# Designing a nanobody against a DUF4399 domain

The surface this nanobody covers is a patchwork of loops and strands, with nonpolar side chains lying between charged ones. It belongs to a DUF4399 domain-containing protein from Nitrospinota. All structures and outcomes here are computed, so every verdict on binding is a prediction that no experiment has checked.

Target sequence: MEPKVTITEPANKAKIFSPVKVCMEVGGITVEPAKKGVNPGKGHHHILFSSLPVDLSQPIGKAEIHMGGGSACQTFELDPSRHVIIALFADGKHIPIKPIVTDRVMITVK

Starting nanobody, 113 residues: EVQLVESGGGVVQPGGSLRLSCVASRIIVSLNVMAWYRQTPGNQRDWLATIWGGSYTDYADSVKGRFTVSRDNAKNTVYLQMNSLRPEDTALYYCRDLFDDYWGQGTLVTVSS

Modelled complex:
């Protein structure tokens, strides 16, 4: 089964109020805490609110949202605006797995 | 409806080169994560190369240094330049839009002496 991440909440093109709950599901890979290290087929979620990192060979920066404890959901306070939400799956060193496992939704916060 | 149309496949001798094209409609390739895969009979599709953002690229180890992914935004087209081809590169080659999960029909590459 090909590794996959899906943003299950919010729905793409949703028009919603803050706070915004962001949830993800995976297929073909397993979520585990970052502290368990680098294990094939395992990792944790990152959430980005703009675009993919420019260099996927390096750890994702601290300004991005690291769900390093292995959680599948997190809630955010977002300003009224259009937002791009990107899910990105990474190993225990916060390096995106290869090939890239990512998903994107676009929302409007009222 | 999104369409991805691959072309440029053919028969080539070992050591030869081919350039594959993937013309996209109803998506903008520069705003998406575009990738190349290949498939041999009875096997899953194997990831080869990805291009995103301003021209950031990544490659599977099996093709790194031999294959180059690129795009021409004015033509809304993604390319795969394949050099130093080997018989094991024989496969059906697919273009994919990762965010929208669309695939092309594939283009056949045969490398044989």
């Amino acid at each position: 089964m090909e590794p996959k991440v899906t943003i299950t909440e919010p729905a793409n093109k949703a028009k919603i109020f803050s706070p915004v709950k962001v949830c993800m599901e995976v297929g073909g890979i397993t979520v585990e805490p970052a502290k368990k290290g680098v294990n094939p087929g395992k990792g944790h979620h990152h959430i980005l609110f703009s675009s993919l990192p420019v260099d996927l060979s390096q750890p994702i920066g601290k300004a991005e949202i690291h769900m390093g404890g292995g959680s599948a959901c997190q809630t955010f306070e977002l300003d009224p605006s259009r937002h791009v939400i990107i899910a990105l799956f990474a190993d225990g060193k916060h390096i995106p797995i290869k090939p890239i496992v990512t998903d994107r939704v676009m929302i409007t916060v009222k | 409806e999104v369409q991805l149309v691959e072309s440029g496949g053919g028969v080539v001798q070992p050591g030869g080169s081919l350039r594959l094209s993937c013309v996209a409609s109803r998506i903008i390739v520069s705003l998406n994560v575009m990738a190349w895969y290949r498939q041999t009979p009875g096997n899953q599709r194997d990831w080869l190369a990805t291009i995103w953002g301003g021209s950031y690229t990544d490659y599977a180890d099996s093709v790194k240094g031999r294959f180059t992914v690129s795009r021409d935004n004015a033509k809304n087209t993604v390319y795969l330049q394949m050099n130093s081809l080997r018989p094991e590169d024989t496969a059906l080659y697919y273009c994919r839009d990762l965010f929208d999960d669309y695939w092309g029909q594939g283009t056949l590459v045969t490398v044989s002496s």

Residues are numbered sequentially along each chain, with no antibody numbering scheme. At the start, the binder's CDR2 loop lies against the target loop from Leu52 to Leu56, while Phe99 in CDR3 rests on target Thr102, Asp103 and Arg104. Binder Trp47 and Asp58 meet target Lys98, and binder Tyr37 and Arg96 meet target Glu2.

Every mutation is in the binder. Each design is built from, and compared with, the best one so far, called the current lead.

## 1. Tyr56 to Arg

Would you estimate that Tyr56 to Arg improves, impairs or maintains binding? It likely impairs it, according to the prediction.

Tyr56 in CDR2 packs against target Val54, and arginine keeps that contact. A flexible, charged side chain is probably a poorer partner for valine than a flat aromatic ring, although the contacts alone show no difference. The starting design remains the current lead.

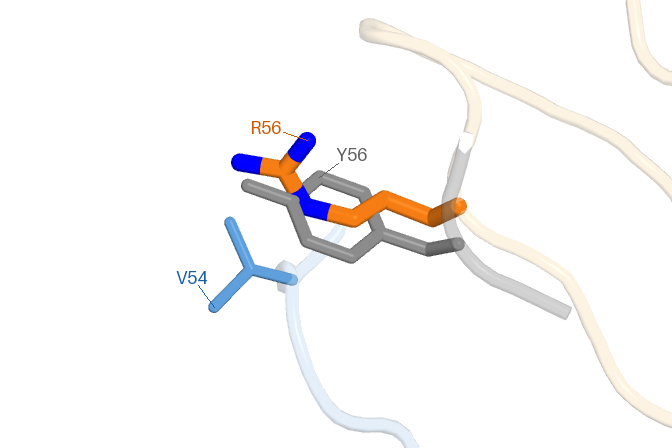
Tyr56 to Arg beside target Val54, with the old side chain in gray, the new one in orange and the target in blue. The close-ups each come from a single predicted structure, whose polar contacts are dashed; the discussion ignores those that don't recur across predictions.

## 2. Ser55 to Gly

Is binding impaired by Ser55 to Gly? Not at all; it is predicted to be enhanced.

Neither residue makes a lasting contact with the target from this CDR2 position. Elsewhere, binder Asn32 gains a hydrogen bond to target Arg104. Glycine allows backbone angles that other residues find costly and may help the loop settle, but the contacts reveal no direct cause. Gly55 joins the current lead.

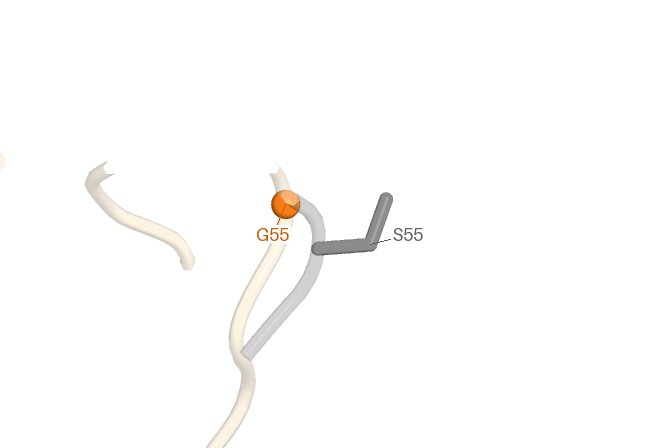
Ser55 to Gly, with no target residue near enough to be drawn.

## 3. Phe99 to Leu

Is there any binding penalty from Phe99 to Leu? Yes, a large one is predicted.

Phe99 in CDR3 lies across target Thr102, Asp103 and Arg104. With leucine, the nanobody has no reliable placement on the target. Leucine is nonpolar too, but it lacks the broad, flat face that this stretch of strand seems to need. Phe99 stays.

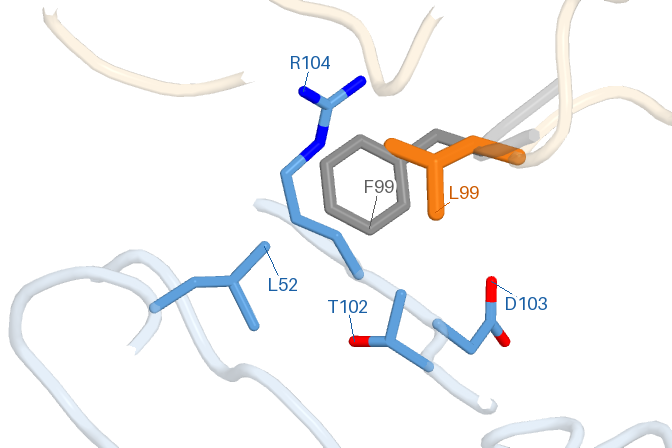
Phe99 to Leu among target Leu52, Thr102, Asp103 and Arg104.

## 4. Leu31 to Asp

Should Leu31 to Asp improve, impair or maintain binding? The prediction is that it improves it.

Position 31 in CDR1 hydrogen bonds to target Arg104 through its backbone, both before and after the mutation, so the contacts do not explain the gain. Aspartate may suit a solvent-facing spot near a positive charge better than leucine does, though no salt bridge appears. Asp31 is carried forward alongside Gly55.

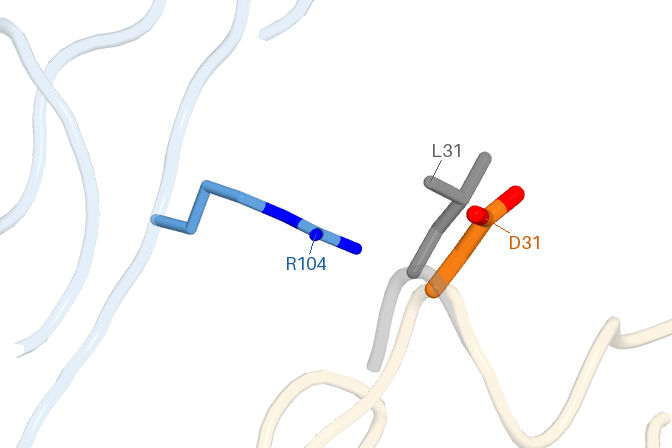
Leu31 to Asp next to target Arg104.

## 5. Phe99 to Leu, with Asp31 present

Is binding impaired by Phe99 to Leu in this newer background? Yes, the modelled binding is severely impaired.

Once again, removing the ring that covers target Thr102, Asp103 and Arg104 leaves no trustworthy model of the complex. Whatever Asp31 contributes, it does not make up for this loss, and the current lead keeps Phe99.

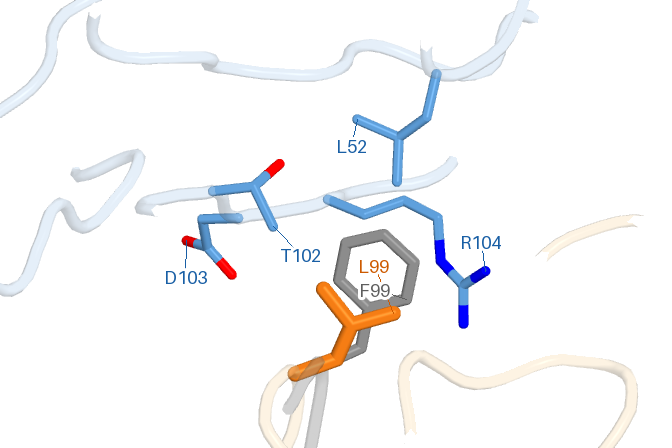
Phe99 to Leu in the Asp31 background, with target Leu52, Thr102, Asp103 and Arg104.

## 6. Phe99 to Met

Does Phe99 to Met carry any binding penalty? Yes, the computed penalty is heavy.

Methionine is longer and more adaptable than leucine, yet it too leaves the binding position uncertain. Together, these replacements suggest that nonpolar character is not enough against target Thr102, Asp103 and Arg104, and that the shape of an aromatic ring matters. The mutation is dropped.

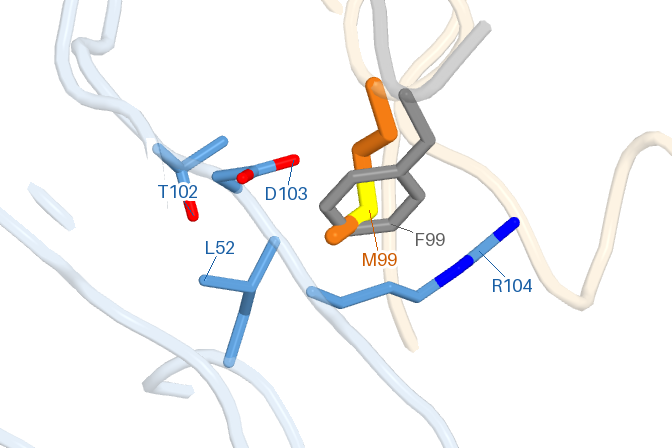
Phe99 to Met facing target Leu52, Thr102, Asp103 and Arg104.

## 7. Tyr56 to Asp

What is your estimate for Tyr56 to Asp: better, worse or unchanged binding? The prediction is far worse.

Tyrosine packs on target Val54, whereas the aspartate version finds no dependable fit. Aspartate offers little nonpolar surface and would bring a negative charge near target Asp55. Since arginine also does worse here, the likelier common cause is trading the ring for a charge of either sign. Tyr56 stays.

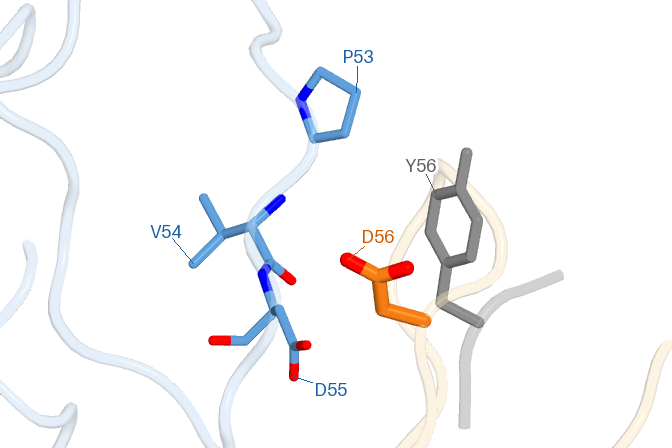
Tyr56 to Asp beside target Pro53, Val54 and Asp55.

## 8. Asn32 to Leu, Trp52 to Leu and Phe99 to Trp

Is binding impaired by Asn32 to Leu, Trp52 to Leu and Phe99 to Trp together? No, it is expected to be stronger.

Trp99 keeps phenylalanine's contacts with target Thr102, Asp103 and Arg104, reaches target Leu52 and Ile86 as well, and hydrogen bonds to Thr102. Its larger ring system offers both more surface and an NH donor.

In CDR2, the binder's new Leu52 still packs on target Leu52 and Leu56, but gives up tryptophan's contact with Val54 and its hydrogen bond to the Pro53 backbone. Binder Tyr56 now spreads onto target Asp55 and Leu56.

In CDR1, Leu32 only grazes target Arg104, where asparagine made a hydrogen bond. Binder Asp31 also loses its backbone bond to Arg104, and binder Asp101 its salt bridge to target Lys4.

Broader packing plausibly outweighs the lost polar contacts, but no single mutation can be given the credit. All three enter the current lead.

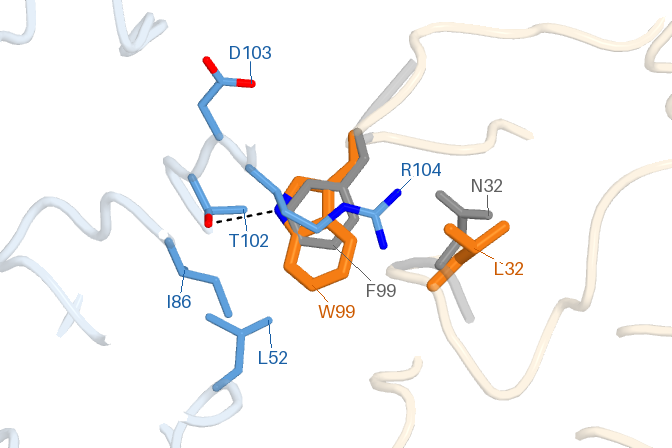
Phe99 to Trp and Asn32 to Leu, with target Leu52, Ile86, Thr102, Asp103 and Arg104.

## 9. Thr50 to Arg

Any binding penalty from Thr50 to Arg? Yes, a steep one in the prediction.

Thr50 in CDR2 just brushes target Ile100. With arginine, the complex cannot be modelled with confidence. A light contact need not mean spare room, and this long, charged side chain probably crowds a nonpolar part of the interface. Thr50 is retained.

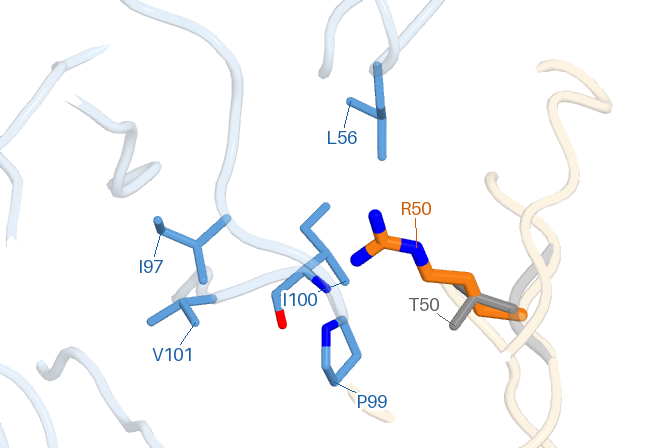
Thr50 to Arg, laid onto the earlier design's pose, with target Leu56, Ile97, Pro99, Ile100 and Val101.

## 10. Leu98 to Phe

Is Leu98 to Phe likely to improve, impair or maintain binding? It is predicted to impair it greatly.

Leu98 in CDR3 makes only glancing contact with target Ile100. Phenylalanine packs against both Ile100 and Thr102, but the neighboring binder Trp99 loses touch with target Ile86. The added bulk may push the tryptophan out of its best position, so a local gain can cost more than it brings. Leu98 stays.

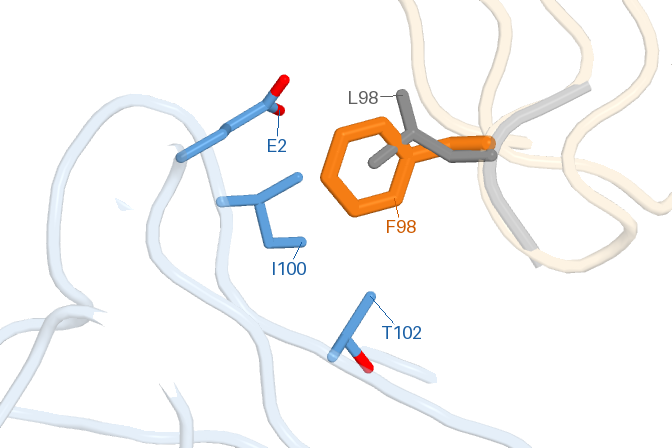
Leu98 to Phe near target Glu2, Ile100 and Thr102.

## 11. Val33 to Ser, Asp58 to Ala and Tyr59 to Phe

Is binding impaired by combining Val33 to Ser, Asp58 to Ala and Tyr59 to Phe? Yes, the prediction falls sharply.

In the current lead, Val33 in CDR1 lightly touches target Leu52 and Ile100. In CDR2, Asp58 packs against target Lys98 and forms a salt bridge with it, while Tyr59 skims the same lysine. The new design has no convincing placement. Losing the salt bridge is a natural suspect, but a polar serine beside nonpolar residues could also hurt. None of these mutations is kept.

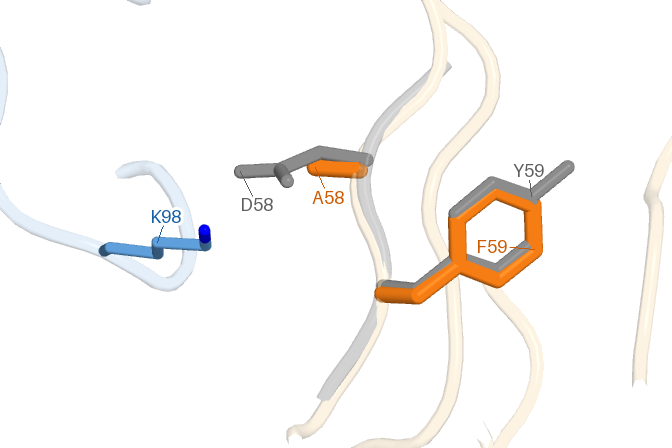
Asp58 to Ala and Tyr59 to Phe, laid onto the earlier design's pose, beside target Lys98.

## 12. Leu52 to Ser, Asp58 to Ser and Arg96 to Lys

Is there a binding penalty from Leu52 to Ser, Asp58 to Ser and Arg96 to Lys? Yes, a major one is computed.

Binder Leu52 packs on target Leu52 and Leu56, Asp58 pairs with target Lys98, and Arg96 in CDR3 pairs with target Glu2. After the mutations, no reliable complex emerges. The serines remove nonpolar bulk and a negative charge, while lysine keeps arginine's charge with different geometry. Their separate effects cannot be told apart, and the current lead stands.

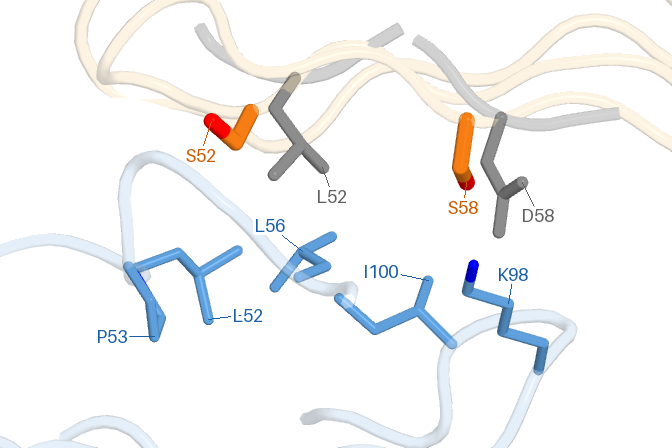
Leu52 to Ser and Asp58 to Ser, with target Leu52, Pro53, Leu56, Lys98 and Ile100.

## 13. Leu32 to Ile, Leu52 to Glu and Tyr56 to Phe

Would Leu32 to Ile, Leu52 to Glu and Tyr56 to Phe together raise, lower or maintain binding? They are expected to lower it a great deal.

The nanobody's position becomes uncertain. Leu32 has only marginal contact with target Arg104, so isoleucine looks the mildest change. Glutamate puts a charge where binder Leu52 meets target Leu52 and Leu56. Phenylalanine keeps a ring for target Val54, Asp55 and Leu56, but lacks the hydroxyl that presumably makes Tyr56's hydrogen bond to the target Ser57 backbone. Either CDR2 change could be responsible, and the set is discarded.

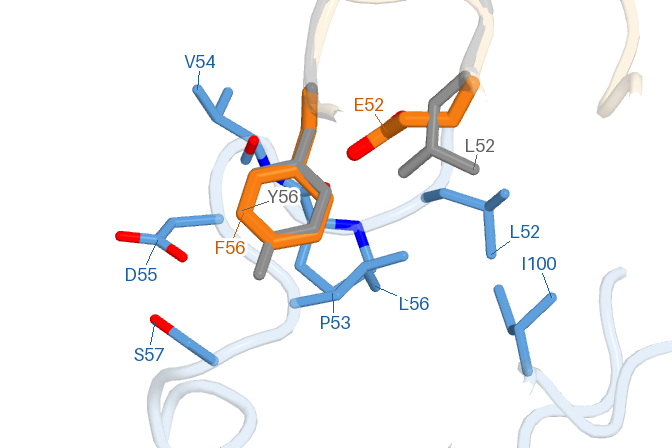
Tyr56 to Phe and Leu52 to Glu, with target Leu52 through Ser57 and Ile100.

## 14. Leu32 to Trp

Is binding impaired by Leu32 to Trp? Yes, markedly so in the model.

Tryptophan packs on target Arg104, which leucine hardly reaches, and binder Asp101 regains its salt bridge with target Lys4. However, binder Leu52 loses contact with target Leu52. The large ring may shift the nanobody, trading central packing for contacts at the edge. The current lead keeps Leu32.

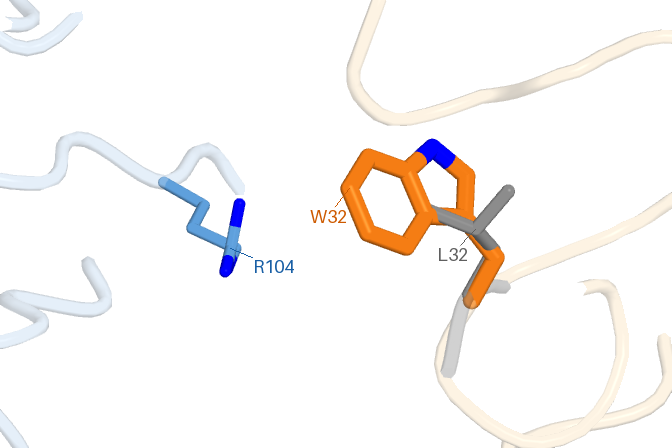
Leu32 to Trp against target Arg104.

## 15. Val33 to Ile, Thr50 to Asn and Arg96 to Ser

Do Val33 to Ile, Thr50 to Asn and Arg96 to Ser bring any binding penalty? Yes, the predicted cost is large.

Ile33 packs more fully than valine on target Leu52 and Ile100, and Asn50 grazes Ile100 much as threonine does. Ser96 loses arginine's salt bridge to target Glu2 and makes no stable contact in its place. That is the most visible loss, although the other mutations may share the blame. None is carried forward.

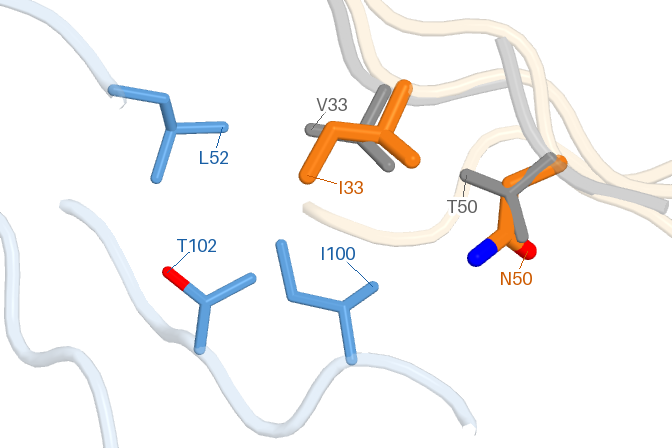
Val33 to Ile and Thr50 to Asn near target Leu52, Ile100 and Thr102.

## 16. Tyr56 to His, Trp99 to Glu and Asp100 to Asn

How would you expect Tyr56 to His, Trp99 to Glu and Asp100 to Asn to affect binding? The prediction is that they weaken it severely.

No credible binding arrangement remains. Histidine shortens the side chain lying along target Val54 to Ser57. Glutamate replaces the ring that spans target Leu52, Ile86 and Thr102 to Arg104. Asparagine removes the charge behind the salt bridge from CDR3's Asp100 to target Arg104. The result fits the earlier need for a ring at position 99 without isolating it. The current lead is unchanged.

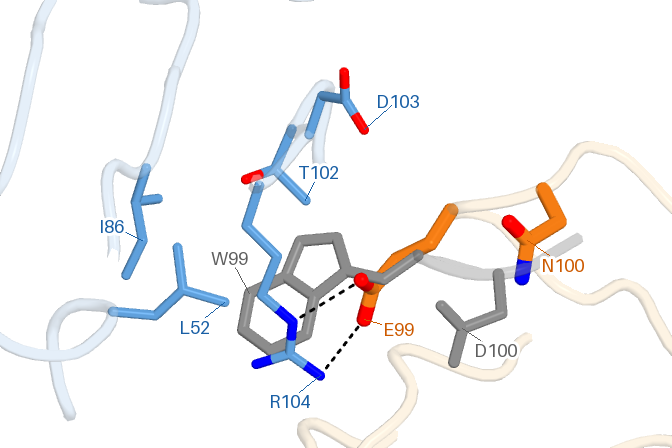
Trp99 to Glu and Asp100 to Asn, with target Leu52, Ile86, Thr102, Asp103 and Arg104.

## 17. Asp31 to Trp

Is binding impaired by Asp31 to Trp? No, predicted binding is about the same.

In this background, aspartate and tryptophan both make only faint contact with target Arg104. That such different side chains perform alike suggests position 31 now sits at the fringe of the interface, with little need for its charge. With no clear gain, Asp31 stays.

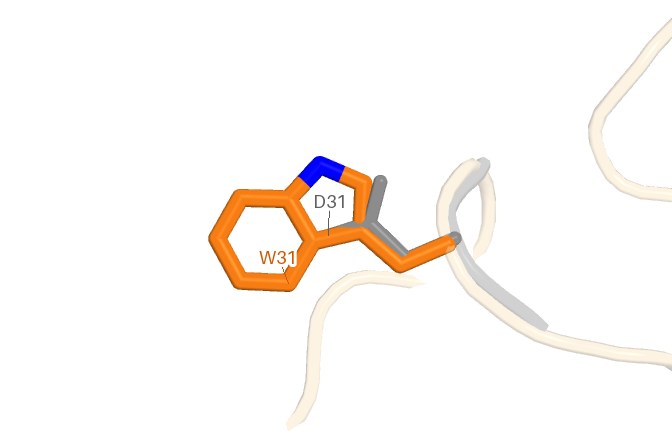
Asp31 to Trp, with no target residue within drawing range.

## The best design

The best overall is design 8, which carries Leu31 to Asp, Asn32 to Leu, Trp52 to Leu, Ser55 to Gly and Phe99 to Trp. Its interface is modelled with confidence, and it is predicted to bind far better than the starting nanobody.

Final sequence: EVQLVESGGGVVQPGGSLRLSCVASRIIVSDLVMAWYRQTPGNQRDWLATILGGGYTDYADSVKGRFTVSRDNAKNTVYLQMNSLRPEDTALYYCRDLWDDYWGQGTLVTVSS

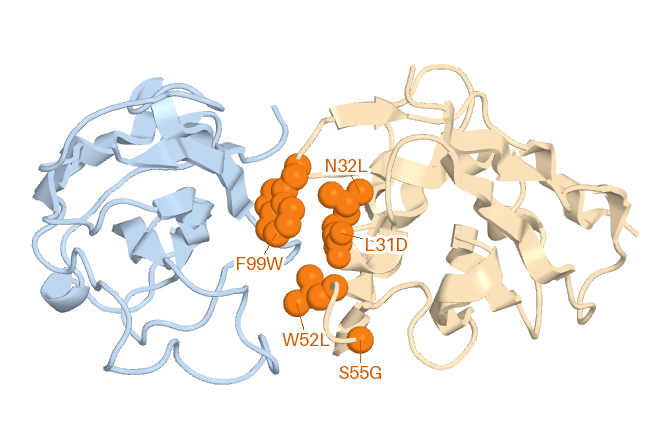
The whole final complex, with the target in pale blue, the binder in pale orange and side chains that differ from the start as orange spheres.

## What this target wants from a binder

The predictions favor a large aromatic side chain at binder position 99, covering target Thr102 to Arg104. Tryptophan also reaches target Leu52 and Ile86. Along the target loop from Leu52 to Ser57, they favor a nonpolar residue at binder position 52 and tyrosine at 56, with glycine beside it at 55.

Around this packing, the best model pairs binder Asp58 with target Lys98, Arg96 with Glu2, and Asp100 with Arg104. These salt bridges look worth keeping, though each is altered only alongside other mutations. Framework Trp47 on target Lys98 and Pro99, and Tyr37's hydrogen bond to Glu2, persist but are untested, as is the like-charge approach of binder Lys64 to target Lys98.

The predictions disfavor leucine or methionine at binder position 99, a charge at 56, arginine at 50, and bulky rings at 32 or 98. Position 31 appears more forgiving. An added contact seems worthwhile only when it leaves the central packing intact.